# Substitutions in an antibody Fv against a prophage protein

Target, a prophage protein or one domain of it: MSKSNLIAFRLPVELQALFNEAVSASGGDKSSWIISAIKEKLNRPESNPDVRMLSLVERLESAAASLIAGKADIPPHAYNEPAIIAVVNQVLSEGIDNGRIIAERINEAGYQTKAGKAWDKDIYSAWKRHKDIAGNLIS

Starting Fv: VH: EVQLVESGGGVVQPGRSLRLSCAASEFTFSSYIMHWVRQAPGKGLEWVALIYYNGNFIYYADSVKGRFTISRDNSKNTLYLQMNSLRAEDTAVYYCARQDEDSSSSYDGLDVWGQGTTVTVSS VL: EIVMTQSPAFMSATPGDKVNISCKASQDLLDDVNWYQQKPGEAAIFIIQETKKLLPGISPRFSGSGYGTDFTLTINNIESEDAAYYFCLQRITAASTFGGGTKVEIK

A model of the two together, with the target as the first chain:
């Protein structure tokens, strides 16, 4: 019996996190995931397998590029008070107590205000006063 | 007009304790982060501590951490500084200060200061 | 700790002079430096916020500039009432840091 053919390629950096996540979600290893994807492409003879694989690769590359390039292409999250409090408490635990920096950290995490707007230092200042007085901001 | 008045300063021996008070008037004390700042004779300003609205977040200068305790009583509009294990280098005028929360300038400047109370630590 | 280095430590000026006070930070502060004036025997007063924004009631003879690590307080047409210590302050970190101060005397 001949040994199986070894195929090697360089995975673009933008795809590494998405690929690792997909492998983990499948419950298999990297080789199993790739072999399954090859089998899936081969089992669709009516479809152009090269066009389908290129489209998948392009979607994965676009998603990876969006994650690497920042949050501009990622949809904002709705207001989520526990998550926003966690962001604020993390920044405070780093020794940072600056409203401009904290507001930007909340924006970078993708959370919006209740009004569906980006955070700024004015919004943060009013919000933190209300939350700390109510006992929801941790020490 | 907005006022902060410190009290409780005095002359004490090294290793002793002293408690400072800062009485606030003419503003909603519970809505402001409060600070202590000190100034040794002939020296510059040194930030000492801050405390959030309900005391949930407190931060100290390394020079006083473990010896000083900042606290507040919002029902009495009063800020406190408990100073334990006092050293000669703690000799200073102690100011309380209010952190500005004006939305139009959205920052953390110390906009209102008291007149100060003098603490002298000497044998 | 963010170190704030002021220079000069002392200066003398003649009424009408333009005076510059330097404040250099050990870390990037963006434009978030505050300036305080302290006359002898008095509490400090807040004069400039966020590098260049004058507080209400502060003479327009005062101005500020800078970004990153290098900041300047400027007093134009200096008057005898401007004789004081001047301090810069950073508030990026909860552990705030003042500069060492600059004493300005008027001849």

The site combined a loop on the target (G95 to N98), the neighbouring L92, R100 and I101, and a charged, largely helical stretch from K121 toward the C terminus. Binder residues are marked HC (heavy chain) or LC (light chain) and numbered sequentially along each chain; unmarked residues are the target's. All structures and binding outcomes here came from computation, not measurement.

## HC Y53D

HC Y53, in CDR-H2, lay against K128, R129 and D132. The aspartate mutant was predicted to engage the target far less strongly than the starting design. No reliable pose emerged. A short acid presumably could not replace the ring's broad surface, and D132 may have repelled it.

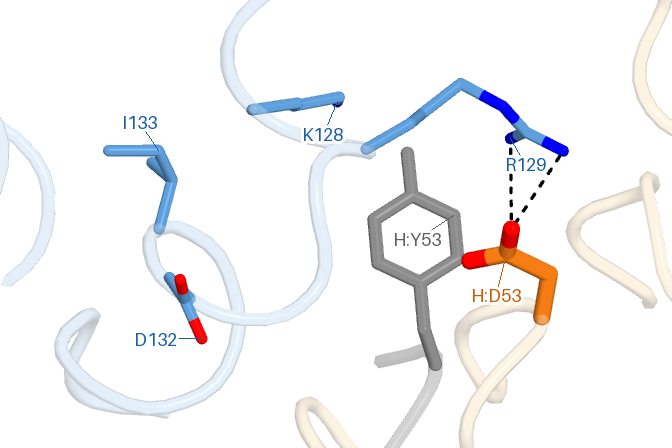
HC Y53D near K128, R129, D132 and I133, with the old side chain gray, the new one orange and the target's residues blue. Throughout, dashed lines are the polar contacts of just the one model drawn; the text counts only contacts that most of the models share.

## HC Y53T

The same tyrosine, resting on K128, R129 and D132, became threonine. With this substitution, binding was expected to be severely compromised. Again the complex could not be modelled with confidence. Since threonine is neutral, the missing ring seemed a better explanation for both results than charge.

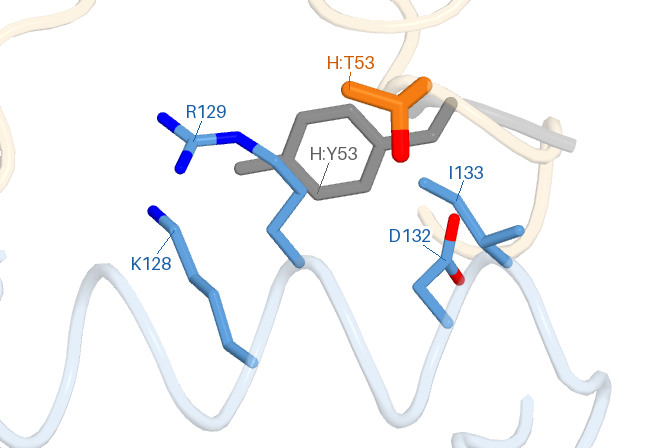
HC Y53T overlaid on the earlier pose, with K128, R129, D132 and I133.

## HC Y52W / LC I92L

HC Y52 touched and hydrogen-bonded to D97. LC I92, in CDR-L3, contacted I101 and made a backbone hydrogen bond with D97. The computed verdict was a gain, and the pair became the running best.

HC W52 spread across L92, D97, K128 and L137, while LC L92 kept only the I101 contact. Nearby, HC N56 bonded to the A134 backbone and LC R91 paired with D97, although HC E101 lost its bond to S125. The larger indole plausibly covered more nonpolar surface, but this mutant could not separate the two substitutions.

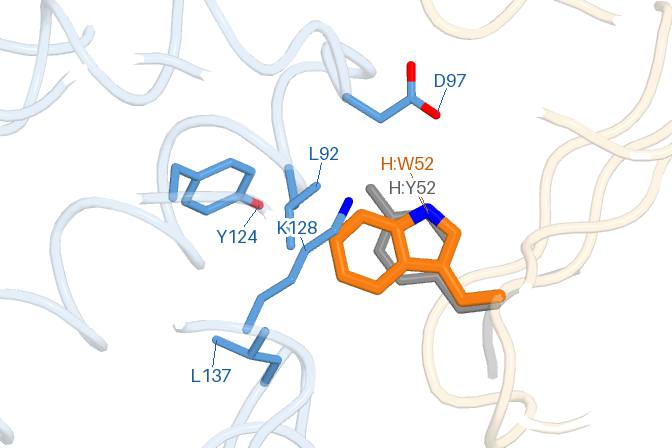
HC Y52W with L92, D97, Y124, K128 and L137, the old binder overlaid on the new pose.

## HC I33E

HC I33, in CDR-H1, only grazed K128. The glutamate mutant was modelled as associating more readily than the running best, and was carried forward.

HC E33 formed salt bridges with K128 and R129, and HC W52 gained a hydrogen bond to D97. K128 gave up its contacts with HC W52, HC Y53 and HC E101. Replacing an underused hydrophobic side chain with an acid facing basic residues apparently outweighed those losses.

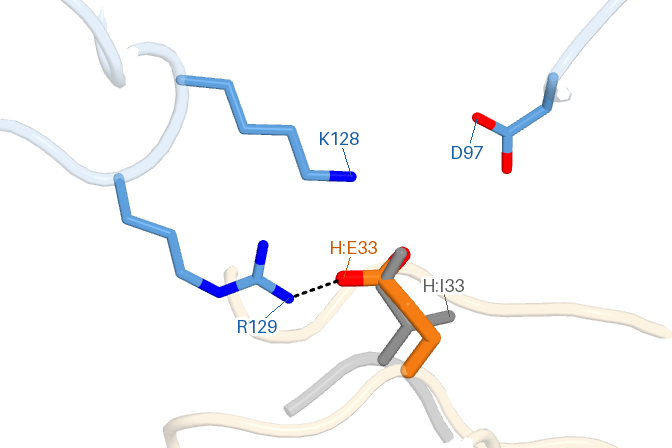
HC I33E with D97, K128 and R129.

## HC Y53P

HC Y53 now hydrogen-bonded to the K128 backbone and leaned on R129. Proline was predicted to impair binding greatly. It made no lasting contact, and R129 lost its bonds to HC S31 and HC E33, though HC E101 picked up others. Besides removing the ring, proline may have distorted the loop.

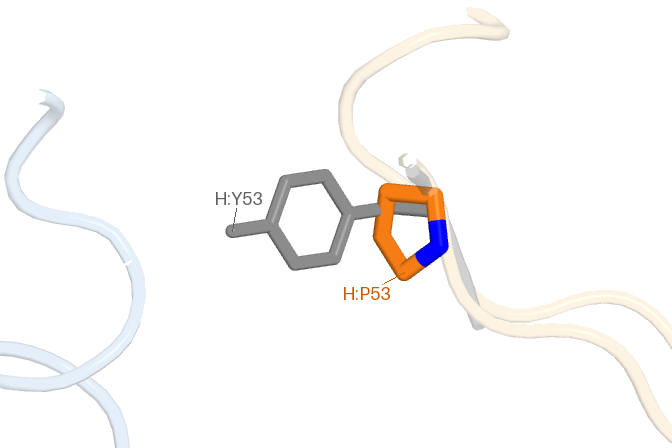
HC Y53P, with the old binder overlaid on the new pose and no target residues drawn.

## LC A94R

LC A94, in CDR-L3, made a backbone-to-backbone hydrogen bond with G95. The arginine mutant was predicted to engage the target much less strongly than the running best. It yielded no trustworthy pose, so the cause was uncertain, but such close backbone pairing may leave little room for a long side chain.

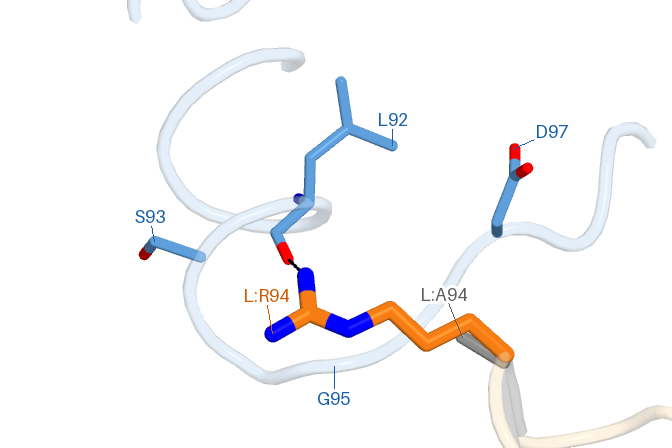
LC A94R with L92, S93, G95 and D97.

## HC Y59L / HC S106N

HC Y59 rested on G95, and the backbone of HC S106, in CDR-H3, bonded to K121. If both substitutions were made, binding would be expected to suffer badly. Neither new residue held a stable contact, and a new salt bridge from LC D32 to R100 evidently did not compensate. Either substitution, or both, could have been responsible.

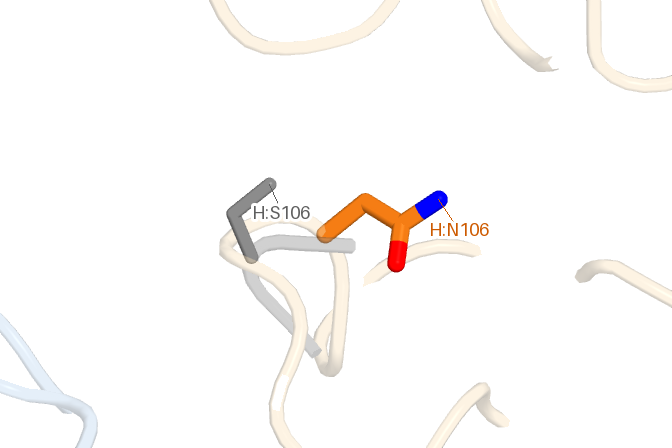
HC S106N, with the old binder overlaid on the new pose and no target residues drawn.

## HC N54R

HC N54 just brushed A134. For arginine, the computed verdict was a large loss. HC R54 did settle against A134, so the contacts did not explain the result. Added positive charge near the target's K131 was one possible cause.

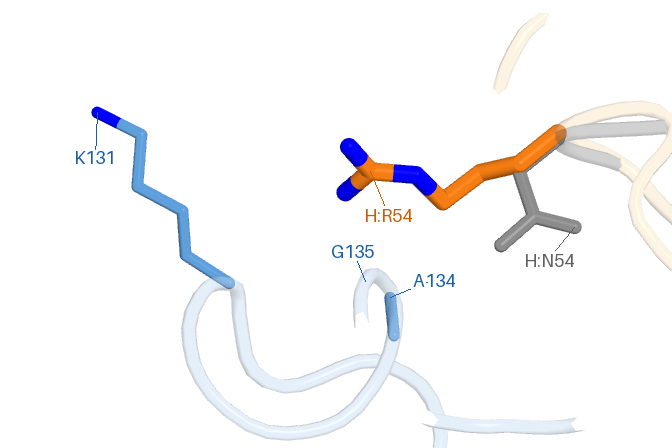
HC N54R with K131, A134 and G135, the old binder overlaid on the new pose.

## HC W52Y

HC W52 contacted L92, D97 and L137 and hydrogen-bonded to D97. With the original tyrosine restored, the modelled binder associated far less readily than the running best, and no dependable pose was found. Tyrosine had served in the starting design, so this suggested that the interface had since come to rely on the larger ring.

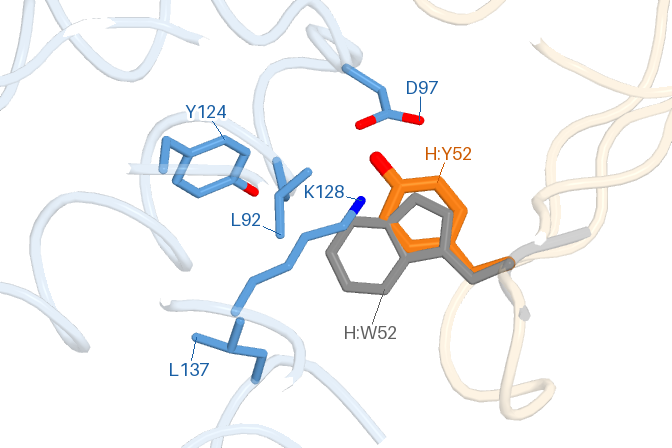
HC W52Y overlaid on the earlier pose, with L92, D97, Y124, K128 and L137.

## LC L92V

LC L92 sat against I101. Valine was predicted to improve binding, and this mutant became the running best. LC V92 touched the same residue, leaving no obvious explanation in the contacts. A compact aliphatic side chain may simply have fitted more comfortably.

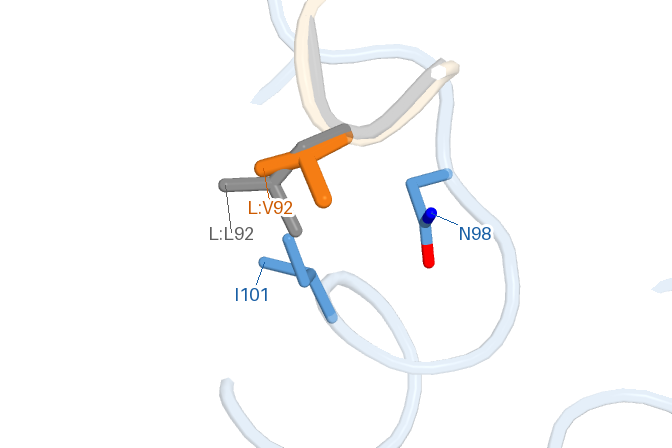
LC L92V with N98 and I101.

## LC R91E

At this stage, LC R91 hydrogen-bonded to N98 through its backbone. The glutamate mutant was predicted to engage the target less strongly than the running best. The backbone bond survived, but HC S106 lost its hydrogen bond to D122. The charge reversal may have been unfavorable near D97, which the arginine had paired with earlier.

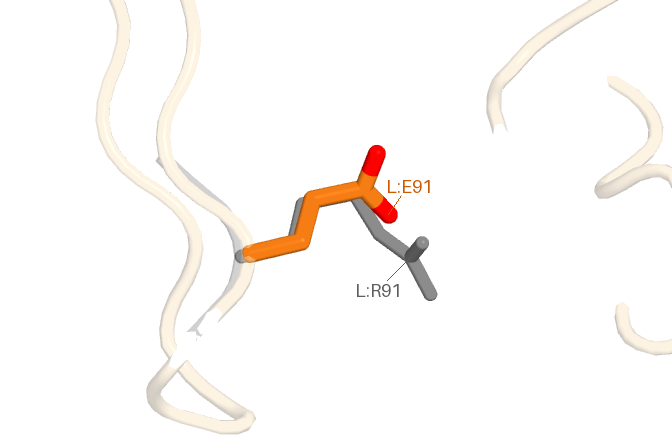
LC R91E, with the old binder overlaid on the new pose and no target residues drawn.

## HC F57L

HC F57, in CDR-H2, covered L92 and D97. With leucine here, binding was expected to be heavily compromised. HC L57 touched L92 and I138 but not D97. HC L50 also lost D97, and HC N56 lost its bond to A134, while HC Y59 gained one to the L92 backbone. The flat ring seemed to support its neighbours in a way that leucine could not.

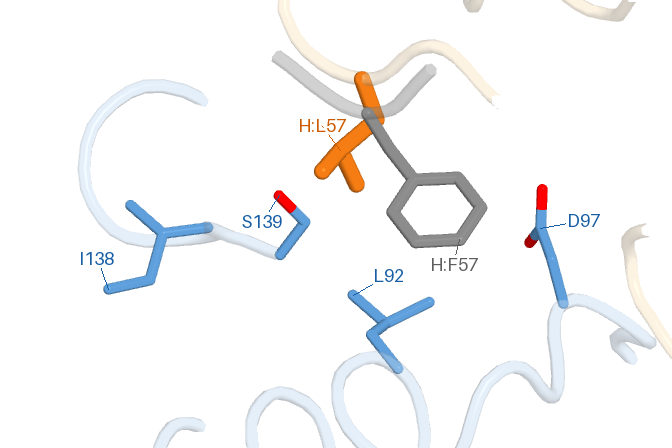
HC F57L with L92, D97, I138 and S139.

## HC Y53F

HC Y53 still bonded to the K128 backbone and lay on R129. The computed verdict on phenylalanine was a gain, making it the running best. HC F53 gave up the hydrogen bond but nestled against K128, R129 and A134. Together with the aspartate, threonine and proline mutants, this suggested that the ring mattered and the hydroxyl was dispensable.

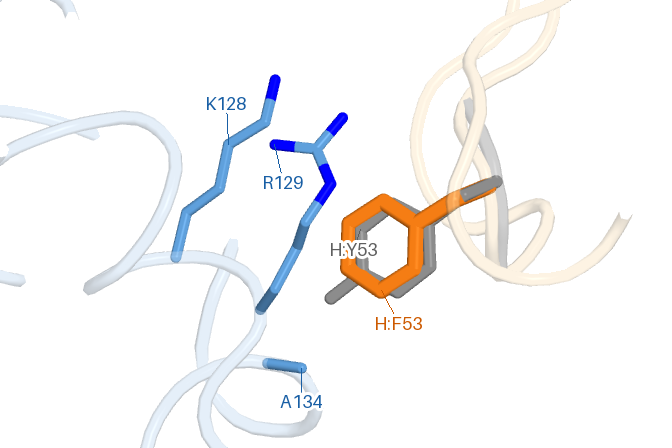
HC Y53F with K128, R129 and A134.

## HC W52M

HC W52 spanned L92, D97, K128 and L137, with a hydrogen bond to D97. The methionine mutant was modelled as associating much less readily than the running best. HC M52 kept only L92 and L137, and LC V92 lost touch with I101. As with tyrosine, the indole's breadth seemed hard to replace, and methionine also lacked a hydrogen-bond donor for D97.

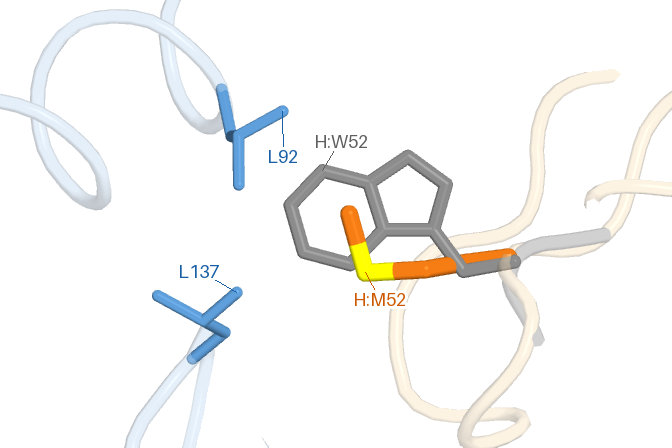
HC W52M with L92 and L137, the old binder overlaid on the new pose.

## What this target wanted from a binder

The best design overall carried HC I33E/Y52W/Y53F and LC I92V. It was predicted to bind far better than the starting Fv, with a confidently modelled interface.

Final Fv: VH: EVQLVESGGGVVQPGRSLRLSCAASEFTFSSYEMHWVRQAPGKGLEWVALIWFNGNFIYYADSVKGRFTISRDNSKNTLYLQMNSLRAEDTAVYYCARQDEDSSSSYDGLDVWGQGTTVTVSS VL: EIVMTQSPAFMSATPGDKVNISCKASQDLLDDVNWYQQKPGEAAIFIIQETKKLLPGISPRFSGSGYGTDFTLTINNIESEDAAYYFCLQRVTAASTFGGGTKVEIK

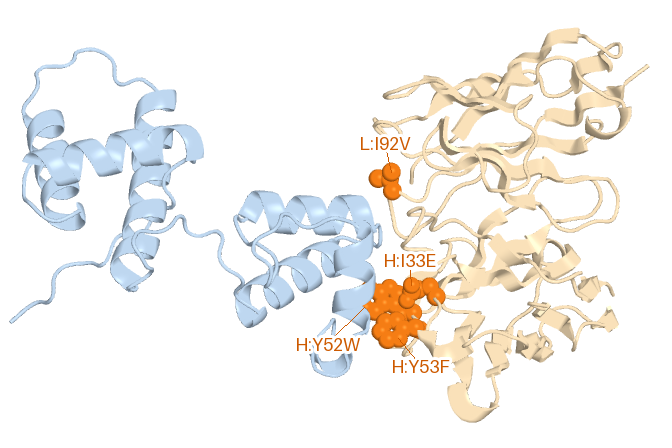
The whole final complex, with the target pale blue, the binder pale orange and side chains that differ from the start as orange spheres.

The predictions favored an aromatic core in CDR-H2: tryptophan at HC 52 across L92, D97, K128 and L137, phenylalanine at HC 53 against K128, R129 and A134, and phenylalanine at HC 57 over L92 and D97. Around it, they favored glutamate at HC 33 facing K128 and R129. Other acids, never varied, completed the charge pairing: HC E101 with R129, HC D108 and LC E50 with K121, and LC D31 with R100. In CDR-L3, the predictions preferred valine at LC 92 against I101 and alanine at LC 94 beside G95.

The predictions argued against shrinking HC W52, removing the ring at HC 53 or HC 57, placing arginine at HC 54 or LC 94, reversing the charge of LC R91, and making HC Y59L and HC S106N together.